Nanobody variants against sigma factor-binding protein Crl

Target, Crl from Enterobacterales: MTSSLNPTRGKLLKRFAQIGPYIREQQCQESQFFFDCLAVCVNKKVVPEKREFWGWWMKLERNNEQLIYHYQIGLFDKNGDWIHQNISKNDVAESINETLIRFHQFLKTAVSELEMTLIPDEKMNKFPLPIQP

Starting nanobody (VHH): QLQLVESGGGLVQAGGSLRLSCTASGSALLMGWFRQGPGKEREFVAVIFGLGGSAYYVDSVKGRFTISRDNAKNTLYLQMNSLKSEDTAVYYCAALDFIFSTWYPYWGKGTRVTVSS

The predicted pose of the binder on its target:
């Protein structure tokens, strides 16, 4: 008889890496997983080391069989820090949200395959994602 | 502010087709269809972006349903083919504005679709 065991951190990392180049393992913790996406370059004429990007980051906090996600859309600045900053251009907003929706769909599939549940953080003060009521 | 009026729901036999329409009083960055079946929570069906026209579907309807929008008429459509009994639900039109990096949903009142065996 084999009881269902929660996946190890290593199994989670391996599966999340298969989604795409989103996970940042150096920023992950024992029960927390960090992802980001540099979706739209602000100015391609800047040297690569100083380029800034519109995009998003997402943290997953593990609680037993649940993964609680929290995301923020913003700017990845030239110092390598995420800054909350409002998006004013519709084409930029569409590009960012398209990548976030796609990632969330792949993440939901991955979490389900691991027999876990993906849940939005109730502390988020806004509609979490358009594809979840 | 933004008002949505769905139409096109009705009774249809399994394997049949139905086209839903939603007229909006304005435009939104993302529009979509959600549904709520008997005893179930509201679920995502399909969404479409206004600029690039990219569309996203829940797996259970992929290949059978097609979402489209006519930005000139502020109208959203859902073509539903090969209907199954599990597609029975109230279908809600949604317009999703993105203001200050936050989504603001607007919902229609829904249109009922019943798929009979």

The site combines a helical face of Crl (N90 to Q105), strand residues Y71 and I73, and loops around N86 and P130. In the starting design, binder L29, F49, L51 and Y56 lie along the helix, while binder F34, F44 and V47 gather around target I131. Numbering is sequential along each chain and follows no antibody scheme.

All structures are predicted, and all outcomes come from scoring their interfaces rather than from measurement. Each design is made from, and compared with, the incumbent, the best design so far. Edited residues always belong to the binder.

1. Y56→R and T102→Y. Y56 hydrogen-bonds to target E98 and packs against E98 and I101; T102 has no steady partner. Predicted binding is far weaker, and no reliable pose emerges. Arginine may be unwelcome beside target I101 and the positive R102, but the added bulk at binder position 102 could also be responsible.

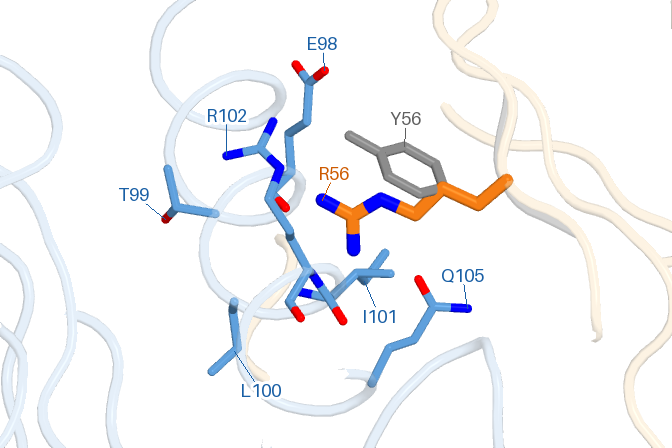
Y56→R laid onto the incumbent's pose, with the old side chain gray, the new one orange, and target residues, including E98, I101 and R102, blue. Here and below, any dashes link polar atoms that lie close in one sampled model; a bond that most other predictions lack is treated as absent in the text.

2. L29→H, L30→Q and Y56→H. L29 touches target N90, A93 and E94, L30 rests on target P130, and Y56 meets target E98 and I101. The design is far inferior by the score and cannot be placed with confidence. Making these packing residues more polar plausibly costs hydrophobic contact, though no single edit can be blamed.

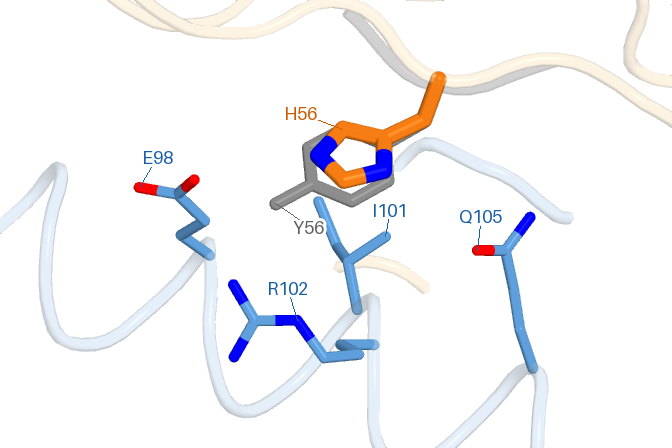
Y56→H overlaid on the incumbent's pose, near target E98, I101, R102 and Q105.

3. F98→G. The ring contacts target I73, I87, A93 and N97. Removing it is predicted to impair binding severely, and the pose becomes uncertain. Phenylalanine bridges strand, loop and helix here, so glycine probably leaves a cavity and may also loosen the binder's loop.

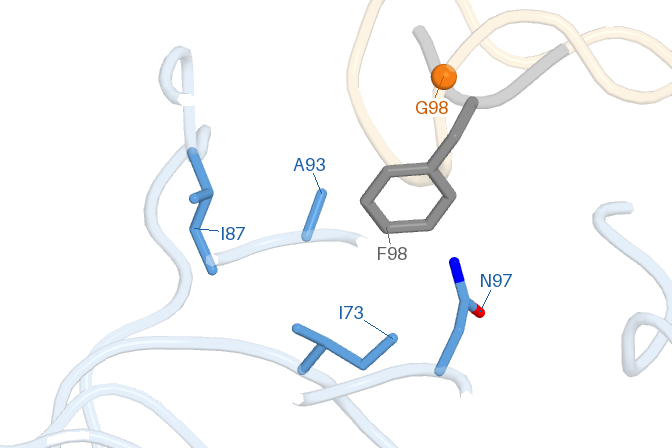
F98→G with target I73, I87, A93 and N97.

4. F100→N and T102→Q. F100 lies against target N86, while T102 makes no lasting contact. Predicted binding is stronger, and this design becomes the incumbent. N100 still packs against target N86, Q102 grazes target N125, and binder W103 loses its contact with target F127. An amide may suit the polar N86 better than a phenyl ring does, but neither edit is tested alone.

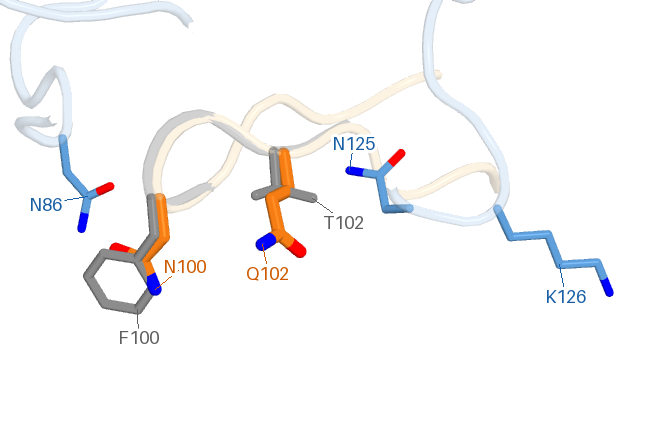
F100→N and T102→Q with target N86, N125 and K126.

5. L96→V. The leucine sits against target F127 and P130. By the score, the design is far inferior, and it yields no dependable pose. Valine is also hydrophobic, but it is shorter and branches close to the backbone, so it probably cannot reach this target loop.

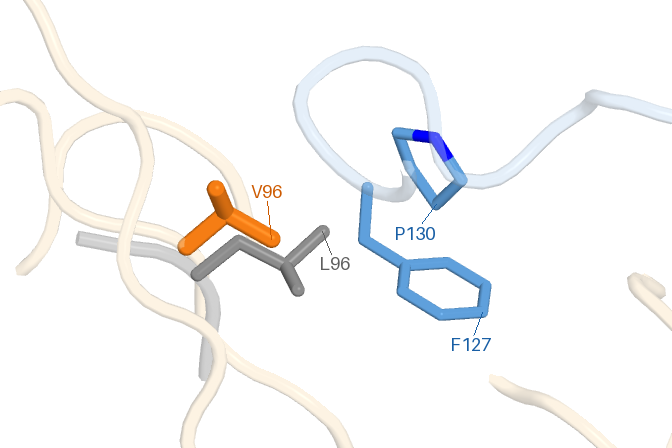
L96→V beside target F127 and P130.

6. V47→A. This framework valine contacts target I131. Predicted binding is much weaker, with no clear placement of the binder. Trimming the side chain likely opens a gap in the hydrophobic cradle that it forms with binder F34 and F44.

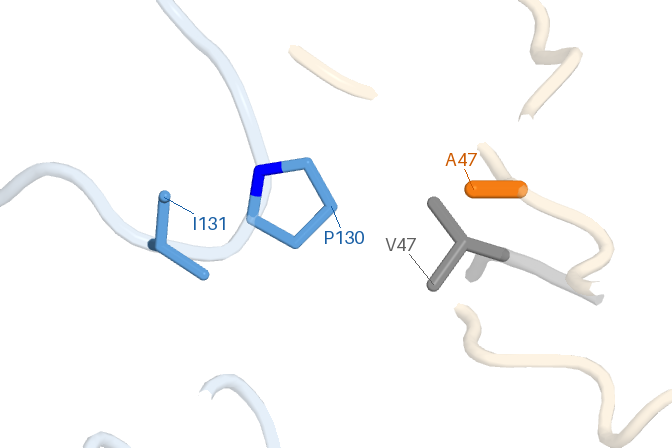
V47→A beside target P130 and I131.

7. L30→M, F49→H and F98→H. L30 touches target P130, F49 spans target E94, N97, E98 and I101, and F98 now meets target I73, A93 and N97. Together the edits are predicted to impair binding greatly, and the pose is unresolved. Histidine, smaller and more polar, may be a poor substitute for either phenylalanine; the effect of methionine cannot be separated.

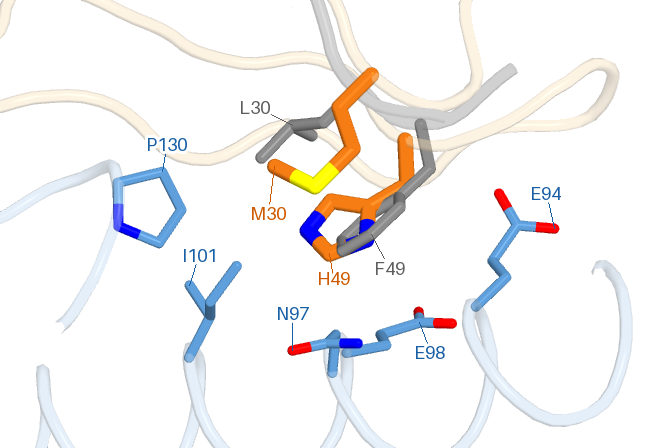
F49→H and L30→M on the incumbent's pose, with target E94, N97, E98, I101 and P130.

8. F49→Y, L51→H and W103→F. F49 covers the middle of the target helix. L51 packs against target N90, D91 and E94, with a backbone hydrogen bond to E94, and W103 lies between target N97 and P130. The result is far inferior by the score. Without a trustworthy pose, a buried hydroxyl, lost leucine packing and a smaller ring all remain possible causes.

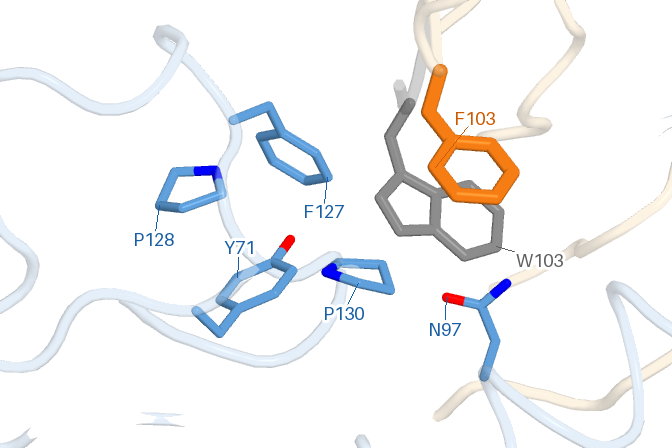
W103→F overlaid on the incumbent's pose, among target Y71, N97, F127, P128 and P130.

9. F49→W, G50→K and S101→K. F49 rests on the target helix, G50 just brushes target E94, and S101 hydrogen-bonds to the backbone of target I87. Predicted binding is far weaker, and new contacts cannot be assigned. Every edit adds bulk, so crowding may outweigh any attraction between lysine and the acidic helix.

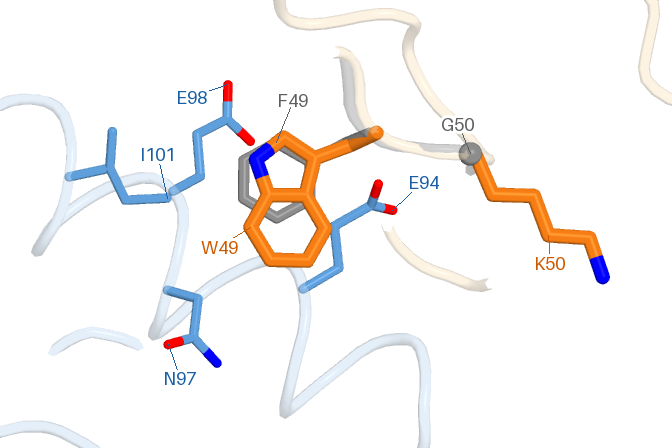
F49→W and G50→K on the incumbent's pose, with target E94, N97, E98 and I101.

10. L29→K and G50→Y. L29 contacts target A93 and E94, and G50 lies at the edge of that same glutamate. The pair is predicted to impair binding sharply, leaving no convincing pose. Lysine may pack less well than leucine, or there may be no room for a ring in place of glycine.

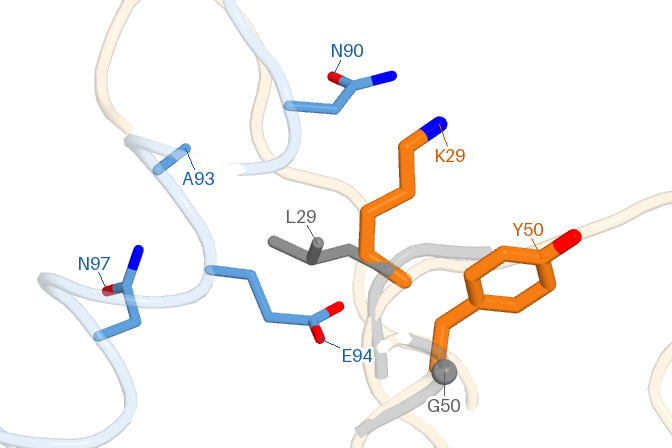
L29→K and G50→Y with target N90, A93, E94 and N97.

11. L96→V, F98→Y and S101→Q. L96 meets target F127 and P130, F98 meets target I73, A93 and N97, and S101 bonds to the target I87 backbone. This design is far inferior by the score, and its pose is unreliable. L96→V alone does comparable damage in design 5, so little can be concluded about the other edits.

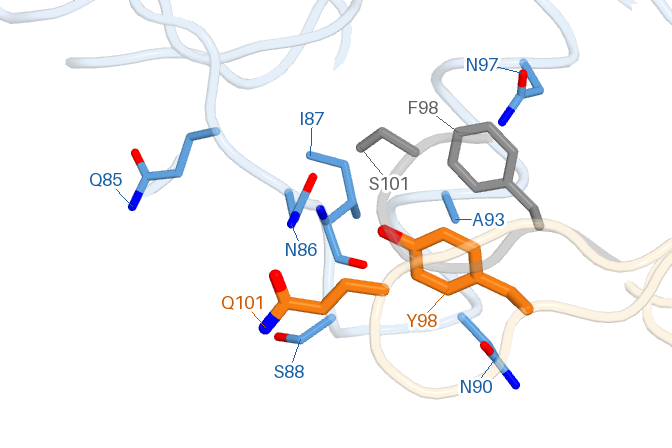
F98→Y and S101→Q laid onto the incumbent's pose, near target N86, I87, A93 and N97.

12. G52→S. The glycine hydrogen-bonds to target E94 through its backbone. The edit is predicted to improve binding and joins N100 and Q102 in the incumbent. S52 keeps the backbone bond and adds side-chain hydrogen bonds to target E94 and E98, while binder W103 gains contact with target L129. A small hydroxyl donor seems well matched to these neighbouring carboxylates.

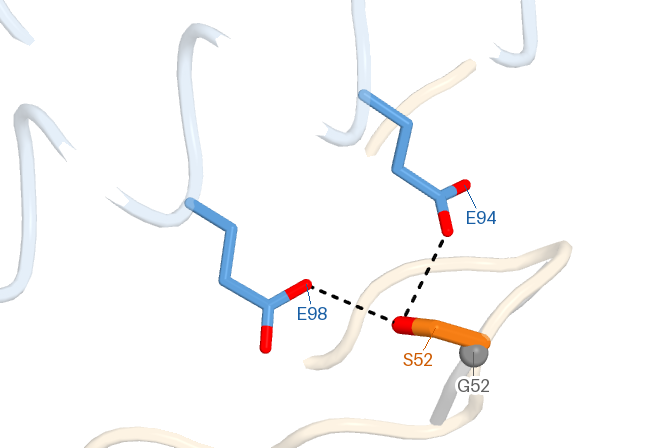
G52→S with target E94 and E98.

13. L29→T. In the incumbent, L29 packs against target N90 and E94. Predicted binding is much weaker. T29 only skims target E94, binder S52 loses its side-chain bond to that residue, and binder F34 and L96 lose contact with target F127. The shorter side chain apparently fails to support the binder against the helix, which may shift the wider interface.

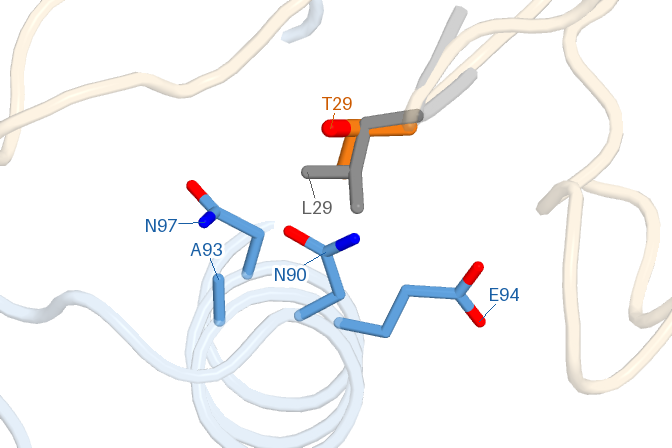
L29→T with target N90, A93, E94 and N97.

14. S54→H, Y56→L and L96→Y. S54 and Y56 both hydrogen-bond to target E98, Y56 also packs against target E98, I101 and R102, and L96 touches target F127 and P130. The design is superior by the score and becomes the incumbent. H54 both bonds to and packs against target E98, L56 covers target I101 and R102, and Y96 rests on target P130 while hydrogen-bonding to its backbone. Elsewhere, binder N100 gains packing and a hydrogen bond with target N86, and binder F34 moves from target F127 to I131. Binder L29 loses target N90, and binder S52 its bond to target E98. The added backbone bond and rearranged helix packing may both help, but this comparison cannot divide the credit.

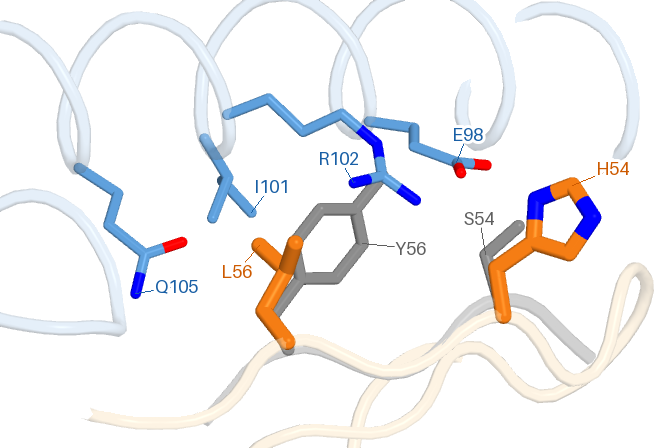
Y56→L and S54→H with target E98, I101, R102 and Q105.

15. L56→Y. The leucine lies against target I101 and R102. Restoring tyrosine is predicted to impair binding. Y56 hydrogen-bonds to target E98 and R102 and packs against E98 and I101. Binder L29, F34 and S52 also gain contacts, while binder F98 loses target N97. The contacts do not readily explain the result; perhaps exposed hydrogen bonds add little, and leucine fits the nonpolar surface better.

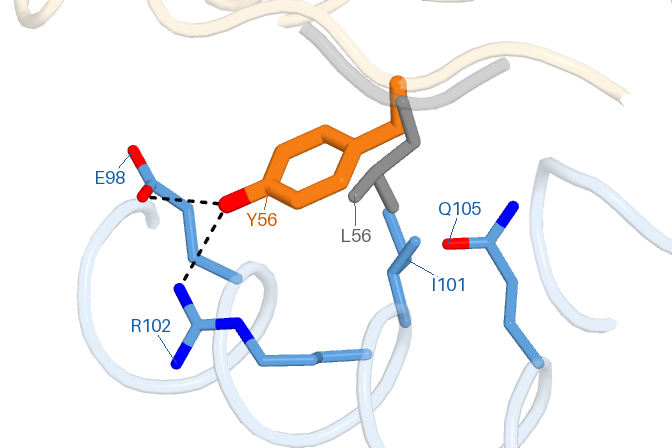
L56→Y with target E98, I101, R102 and Q105.

16. H54→S and L56→Y. H54 packs against and bonds to target E98, and L56 contacts target I101 and R102. The design is inferior by the score, so the incumbent stands. S54 keeps the hydrogen bond without the packing, and Y56 touches target I101 and bonds to R102. Tyrosine alone is unfavorable in design 15 and may account for the loss, leaving the value of H54 unsettled.

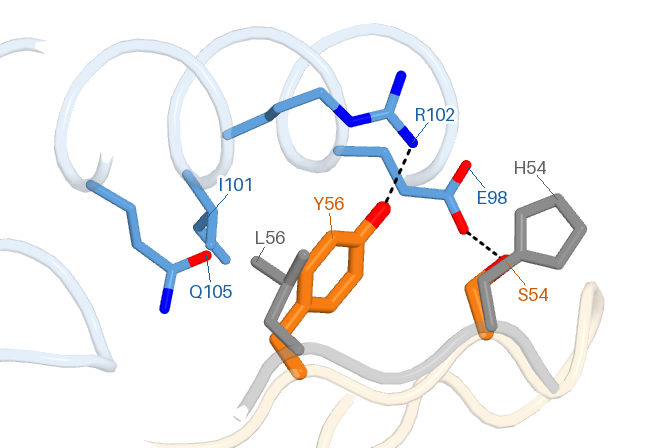
L56→Y and H54→S with target E98, I101, R102 and Q105.

The best of the series is design 14, whose predicted binding is far stronger than that of the start. It carries G52→S, S54→H, Y56→L, L96→Y, F100→N and T102→Q.

Final sequence: QLQLVESGGGLVQAGGSLRLSCTASGSALLMGWFRQGPGKEREFVAVIFGLSGHALYVDSVKGRFTISRDNAKNTLYLQMNSLKSEDTAVYYCAAYDFINSQWYPYWGKGTRVTVSS

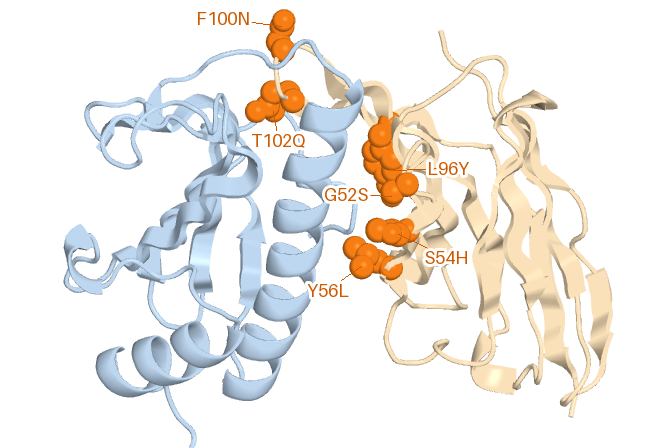
The whole final complex, with the target pale blue, the binder pale orange, and side chains that differ from the start as orange spheres.

Against Crl, the predictions favor a hydrophobic core edged with hydrogen-bond donors. Single edits support phenylalanine at binder position 98, between target I73 and the helix, leucine at 29 against target E94, and valine at 47 against target I131. Binder position 96 needs enough reach for target P130, which leucine and tyrosine both provide. Binder F49, L51 and W103 also carry the modelled interface, though they are changed only alongside other residues.

Along the helix, the predictions favor serine at binder position 52 to bond with target E94, a donor such as histidine at 54 for target E98, and leucine over tyrosine at 56 beside target I101 and R102. The polar binder residues N100 and Q102 are favored as a pair. The clearest thing to avoid is shortening the core side chains. With less certainty, since the evidence comes from combined edits, the predictions also disfavor making that core polar or putting a bulky residue at binder position 50.